The target was an addiction module antidote of the HigA family from Sphingomonadaceae, or possibly one domain of it: MPTTENQEFIEHNEFLTDLYPIHPGMVLKMDVLPARKVTGVALAQAIGATQPSIAKVLNGKGPVTPSLAARIEAAIGYPADLLCRMQTLFDLAEVKRDNEAKLHAIPRIAVFA

The starting design was a minibinder of 76 residues: SREERKLKFLLRPFFVHLKILLLKTSKKMNGDDDDDVDFDDEDAAKVFKKLSPKDQKKVVASAAKSAKKMTEALFQ

Structure prediction before any mutation:
Amino acid sequence: MPTTENQEFIEHNEFLTDLYPIHPGMVLKMDVLPARKVTGVALAQAIGATQPSIAKVLNGKGPVTPSLAARIEAAIGYPADLLCRMQTLFDLAEVKRDNEAKLHAIPRIAVFA
Amino acid sequence: SREERKLKFLLRPFFVHLKILLLKTSKKMNGDDDDDVDFDDEDAAKVFKKLSPKDQKKVVASAAKSAKKMTEALFQ
Repeated sequence: MPTTENQEFIEHNEFLTDLYPIHPGMVLKMDVLPARKVTGVALAQAIGATQPSIAKVLNGKGPVTPSLAARIEAAIGYPADLLCRMQTLFDLAEVKRDNEAKLHAIPRIAVFA
Repeated sequence: SREERKLKFLLRPFFVHLKILLLKTSKKMNGDDDDDVDFDDEDAAKVFKKLSPKDQKKVVASAAKSAKKMTEALFQ
């Protein structure tokens, strides 16, 4: 638990702990799409996805799958491999946070000569 | 490495992190809306200008730290 010193230090503690890794959908929403002046609606139409499914992804609530990443690259030129790398890092971080105790309990396999 | 340089250029880690931090700050200032209102660079600049100099330094430092982690993870 935070101490008395942390009351002033942690006023905006979320800035220090929760941002990385960023979901690739949020990178699309906050940087990639605005830079290209592409709306989420236009993206959904271009790649044959529903508006609700694209909105979910752009808000970090749904995955940028390899199939989706490839279609986004086709539509706007942003590298699909970069989107997939970001999604993998995000997914791994989520798994490690959600399963910390279970993962810690797995014994390391020894190598015998 | 030319391919990795192009990928780094296409991804603006610092500005993405800063913009998301300012969005979160804006939600706390105005109460939690939960709506997905468009948050553009002008909105972000307005939020940043409302922060004290101390808080401005904190947000920039946090964005820089997170951007470094992202760059190292993606390109290391």

The site combined a target loop bearing L19, Y20 and I22 with helical surfaces around M26 to D31 and L82 to L89. It was largely nonpolar, and the binder met it with helices 1 and 3. All structures, and all gains, losses and ties in binding, were estimated by computation rather than measured. Each mutant was compared with its parent, the best design up to that point.

The first mutant changed K to V at position 19 and A to L at position 73. Binder K19 had touched target M30 and hydrogen-bonded to its backbone, while A73 had rested on target L89. One would have expected this mutant to bind far more weakly than the parent. No reliable model of the complex emerged, and neither replacement could be blamed separately.

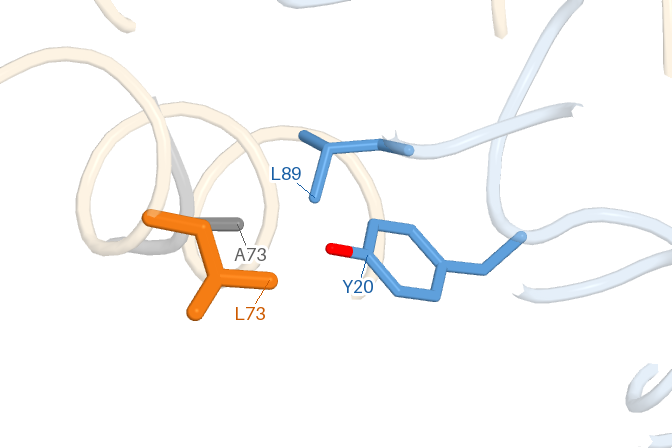
A to L at position 73 near target Y20 and L89, with the old side chain gray, the new one orange and target residues blue. These views use one predicted model apiece and draw its polar contacts as dashes; the text goes by what most predictions agree on, which may be fewer bonds.

Next came L to Q at position 74, in helix 3, where leucine had nestled against target R85, M86 and L89. The predicted effect on affinity was severely detrimental. Glutamine instead touched target L82 and made a backbone hydrogen bond to R85, while binder L10, V16 and M70 lost contacts. A polar amide probably suited this greasy patch poorly.

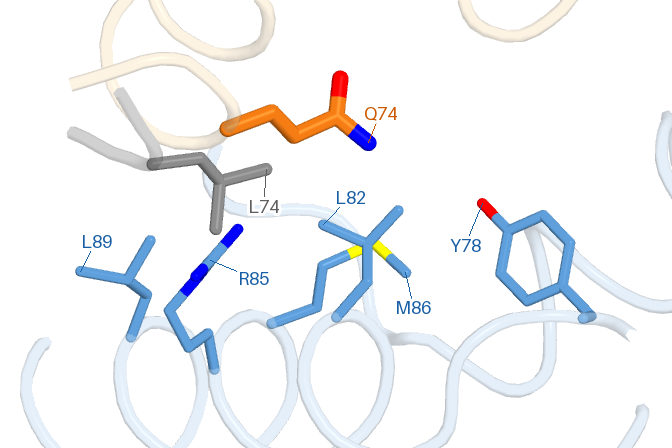
L to Q at position 74, with target Y78, L82, R85, M86 and L89.

K to I at position 19 was paired with L to V at position 74, altering the partners of target M30 and of R85, M86 and L89. In this binder, the pair sharply reduced predicted binding. The mutant could not be placed on the target with confidence, leaving no contacts to explain the loss.

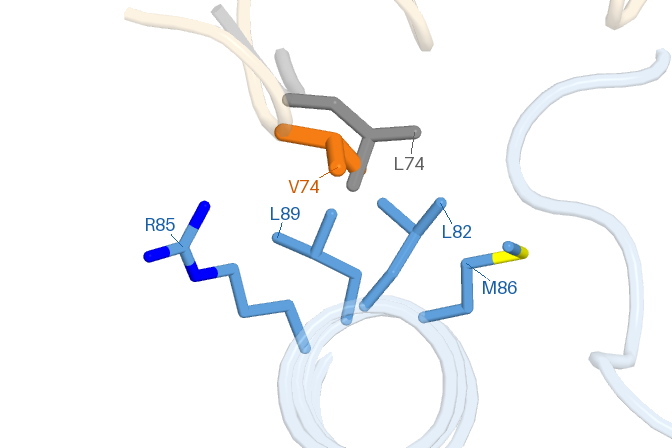
L to V at position 74, with target L82, R85, M86 and L89.

In helix 1, I to V at position 20 accompanied L to Y at position 21. Both old residues had touched target L19, and the isoleucine also reached I22, M26 and M30. In simulations, the mutant was predicted to bind less favorably than the parent. Valine kept the same partners, and tyrosine added contact with target L16 and a hydrogen bond to its backbone, so the contacts did not account for the decline.

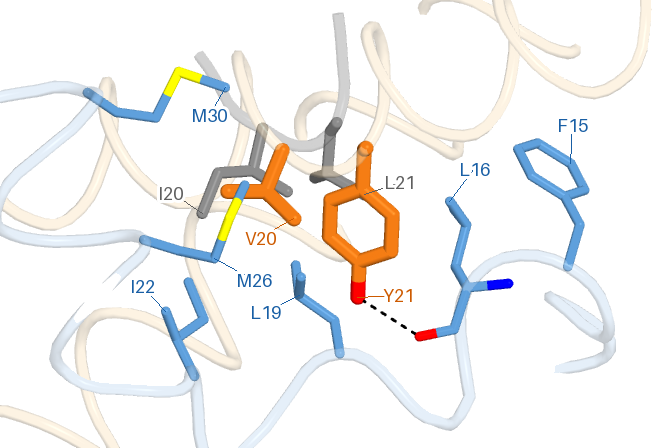
I to V at position 20 and L to Y at position 21, with target L16, L19, I22, M26 and M30.

Another mutant combined T to I at position 25 with D to F at position 55. The threonine, in helix 1, had grazed target F15; the aspartate, in helix 3, had no stable partner. Carrying both, the binder was improved in predicted binding and became the parent. Binder I25 made no lasting contact, but F55 lay against target I10, N13 and L16. Burial of nonpolar surface may have helped, though the two effects were not separated.

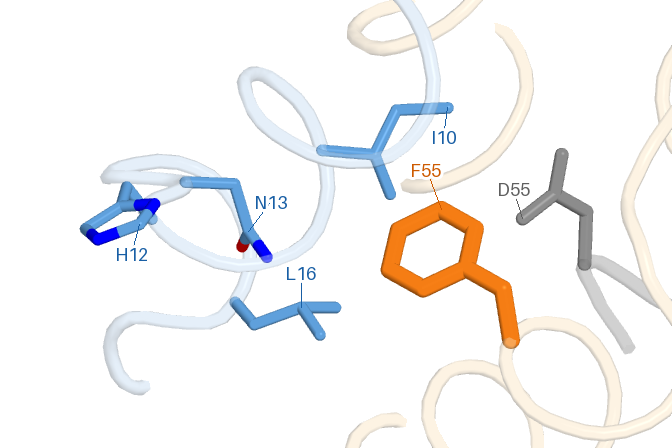
D to F at position 55, with target I10, H12, N13 and L16.

In this parent, binder L21 touched target F15, L16 and L19. After L to F at position 21, computed affinity stood below the parent's. The ring kept L16 and L19 but not F15, and binder I20 lost target M30, although contacts formed elsewhere. In this background, the larger side chain may have disturbed neighboring packing.

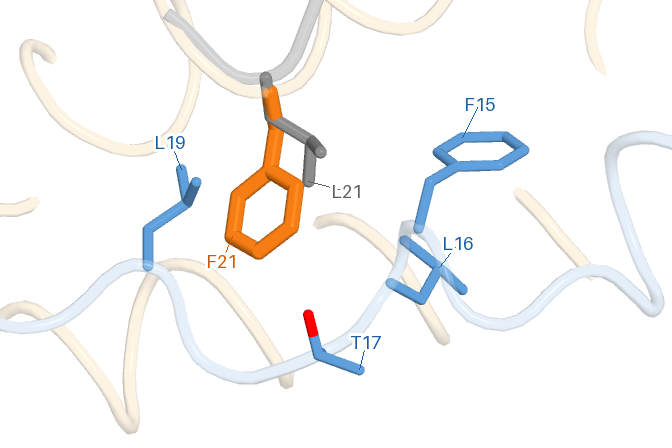
L to F at position 21, with target F15, L16, T17 and L19.

R to E at position 12 was tested with L to G at position 21. The arginine, in helix 1, had formed a salt bridge with target D31, and the leucine had lain against the target loop. Weaker binding than the parent's was to be expected of this mutant. Glutamate only brushed target D31, and glycine scarcely reached L19. Charge repulsion, lost packing or glycine's low helix propensity could have outweighed the contacts gained elsewhere.

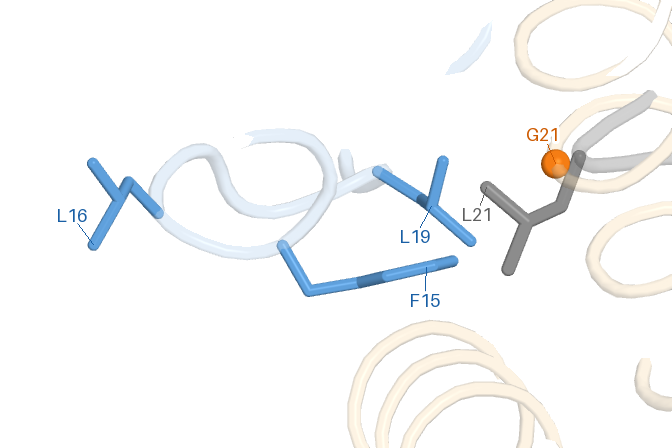
L to G at position 21, with target F15, L16 and L19.

P to F at position 13 replaced a helix 1 residue with no persistent target contact. The computed effect on affinity was beneficial, and the mutant became the parent. Phenylalanine spanned target V27 and M86; binder F9 gained target L82, while binder L7 and L10 lost their contacts. The ring plausibly filled a hydrophobic gap, and removing proline may also have steadied the helix.

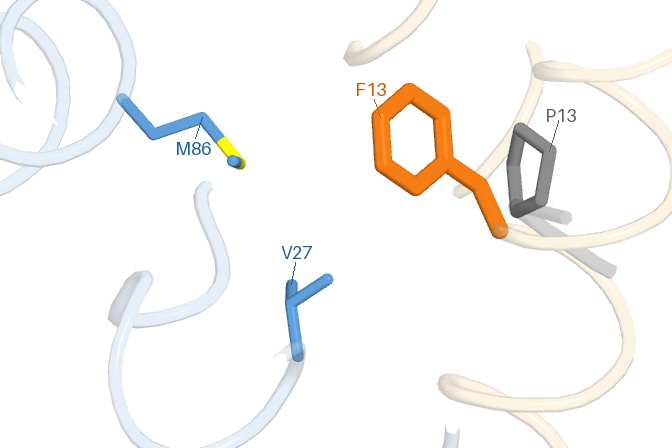
P to F at position 13, with target V27 and M86.

L to F at position 21 was then tried in the new parent, where leucine touched target L16 and L19. In this binder, it did not appreciably alter predicted binding. The ring added target T17, while binder S66 lost a hydrogen bond to the backbone of target L19. The cost of this replacement apparently depended on the surrounding sequence.

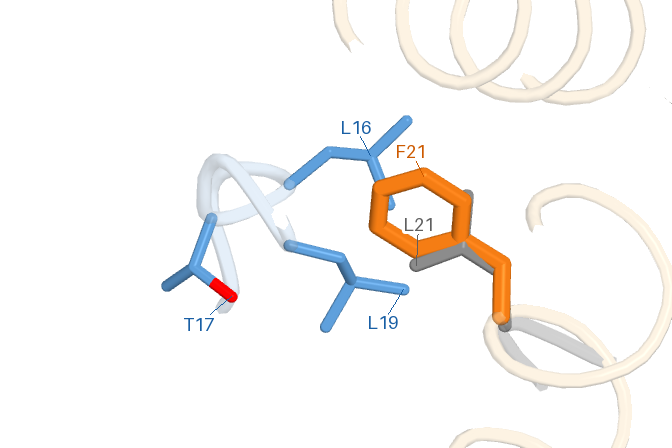
L to F at position 21, with target L16, T17 and L19.

K to L at position 19 exchanged the lysine that lay on target M30 and bonded to its backbone. In the modelled complex, the mutant bound about as favorably as the parent. Leucine retained the packing without the hydrogen bond, suggesting that nonpolar contact could suffice here. Like other ties, it was not carried forward.

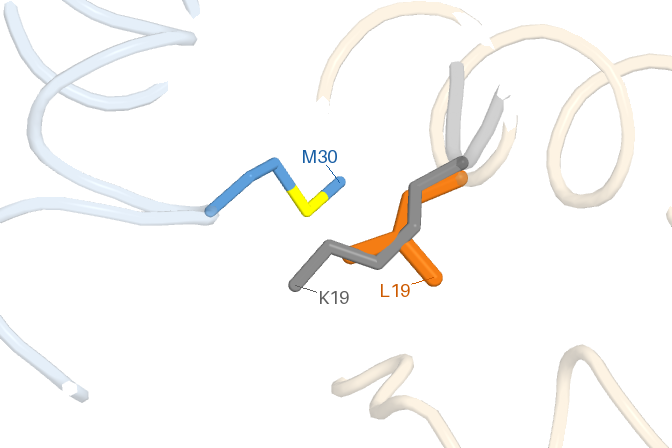
K to L at position 19, with target M30.

L to R at position 21 put a charged residue where leucine had met target L16 and L19. Carrying it, the binder was essentially unchanged in predicted binding. Arginine stayed on L19 and hydrogen-bonded to the backbone of target F15 and T17. Binder K28 gained a salt bridge to target E14, but binder F13 lost its contacts, so gains and losses perhaps cancelled.

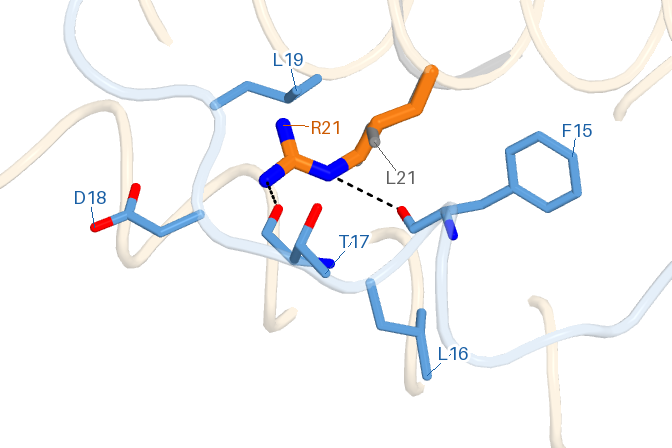
L to R at position 21, with target F15 through L19.

F to M at position 9 replaced a helix 1 ring that rested on target L82. Predicted affinity afterward stood above the parent's, and this mutant took its place. Methionine had no regular target partner; binder Q76 gained target R85, and binder A73 lost target Y20. These shifts offered no clear explanation for the gain.

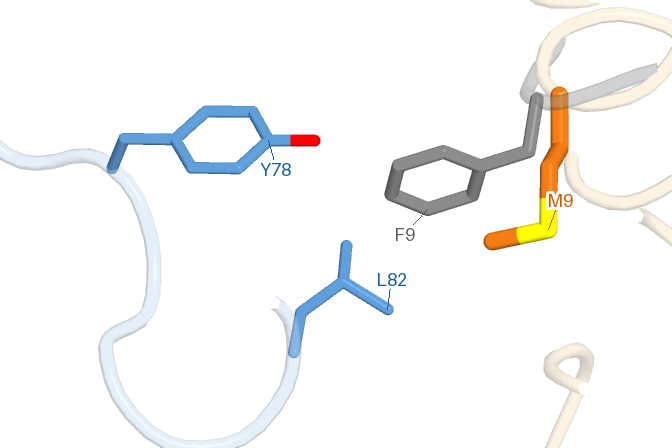
F to M at position 9, with target Y78 and L82.

S to H at position 52 altered a binder loop residue that had skimmed target Q7 and E11. One would have expected the mutant to bind about as tightly as the parent. Histidine touched target P2 and made a backbone hydrogen bond to N6, while binder F55 lost target E11, seemingly an even exchange.

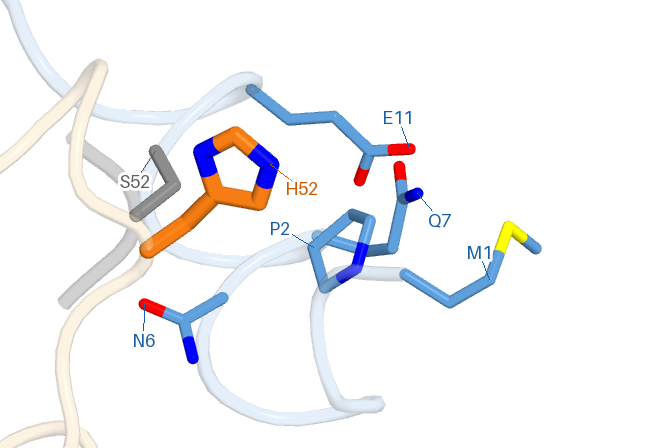
S to H at position 52, with target M1, P2, N6, Q7 and E11.

A to Q at position 73 lengthened the side chain facing target L89. Essentially no effect on affinity was predicted. Glutamine kept that contact, possibly through its methylene groups, with the amide left free for solvent.

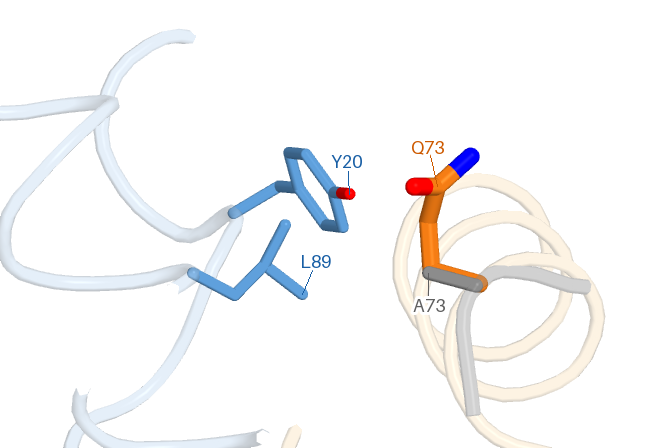
A to Q at position 73, with target Y20 and L89.

L to V at position 21 shortened the side chain lying on target L16 and L19. In this binder, it left computed binding much as it was. Valine held only L19, and binder H17 and I20 lost target I22. Binder K58 picked up target L16, perhaps in compensation.

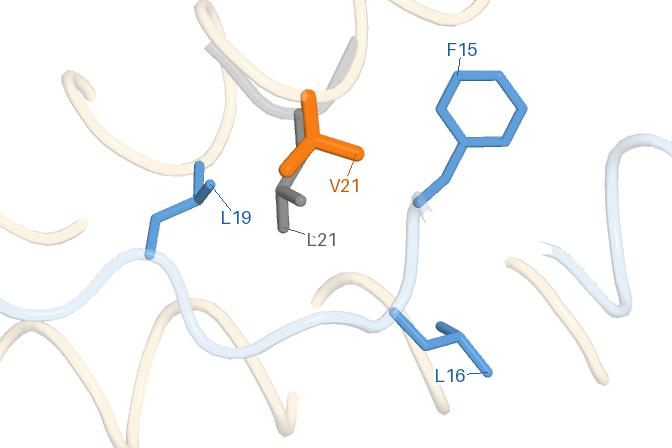
L to V at position 21, with target F15, L16 and L19.

F to D at position 55 restored the starting residue where the ring now touched target I10, E11 and L16. In simulations, the mutant was predicted to bind roughly as favorably as the parent. Aspartate hardly reached target Q7, but binder K58 formed a salt bridge with target E11. That bridge may have offset the lost packing, or the ring may have mattered less than its contacts suggested.

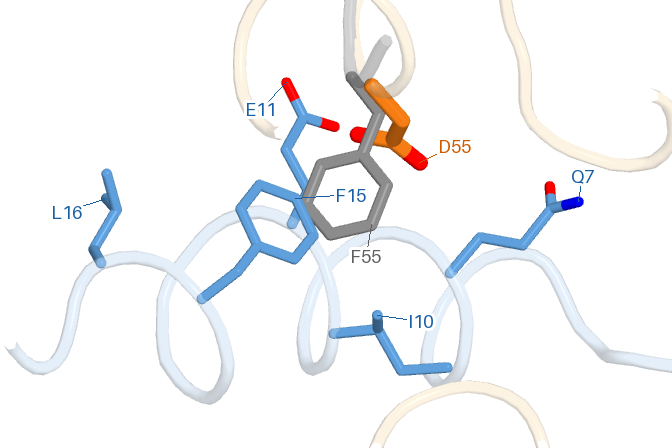
F to D at position 55, with target Q7, I10, E11, F15 and L16.

V to Q at position 37 changed a binder loop residue with no sustained target contact. Carrying it, the binder was about level with the parent in predicted binding. Glutamine found no partner either, presumably because the position lay outside the interface.

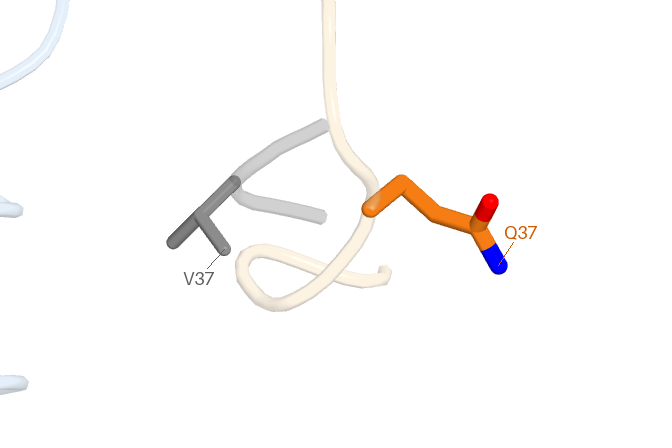
V to Q at position 37, with the old binder laid onto the new pose and no target residue close enough to draw.

The best design thus carried F to M at position 9, P to F at position 13, T to I at position 25 and D to F at position 55. Its interface was modelled with confidence, and its predicted binding was far better than that of the starting design.

Its sequence was: SREERKLKMLLRFFFVHLKILLLKISKKMNGDDDDDVDFDDEDAAKVFKKLSPKFQKKVVASAAKSAKKMTEALFQ

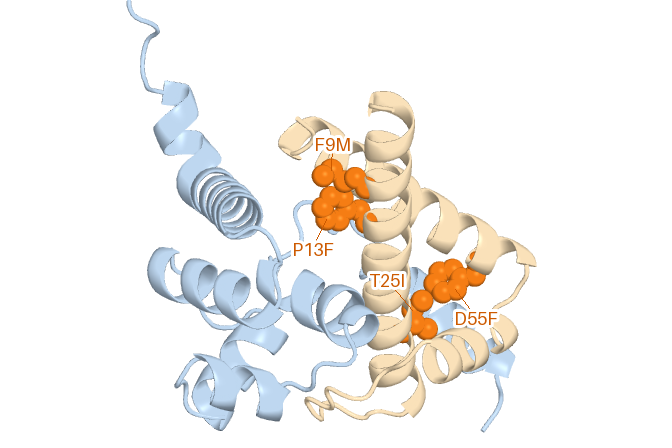
The final complex, with the target pale blue, the binder pale orange and side chains that differ from the start as orange spheres.

For this target, the predictions favored a hydrophobic face built from two helices. On helix 1, aromatic F13 bridged target V27 and M86, while aliphatic V16 and I20 covered the surface around target I22 and M30. On helix 3, M70 and L74 supplied nonpolar contact around target Y20, M86 and L89. Polar contacts accompanied this core: binder R12 paired with target D31, and binder S66 and K69 with target D18, although none of these was tested alone. Binder I25 and F55 extended the interface toward target I10 and F15, but the ring at 55 appeared dispensable. Methionine was preferred to phenylalanine at position 9, for unclear reasons.

Later parents tolerated leucine at 19, glutamine at 73 and varied side chains at 21, though nothing tried at 21 surpassed leucine. The predictions disfavored proline at 13 relative to phenylalanine, and an acid at 12 combined with glycine at 21. They weighed most heavily against polar glutamine at 74 and against the double replacements that joined a β-branched residue at 19 to a change at 73 or 74.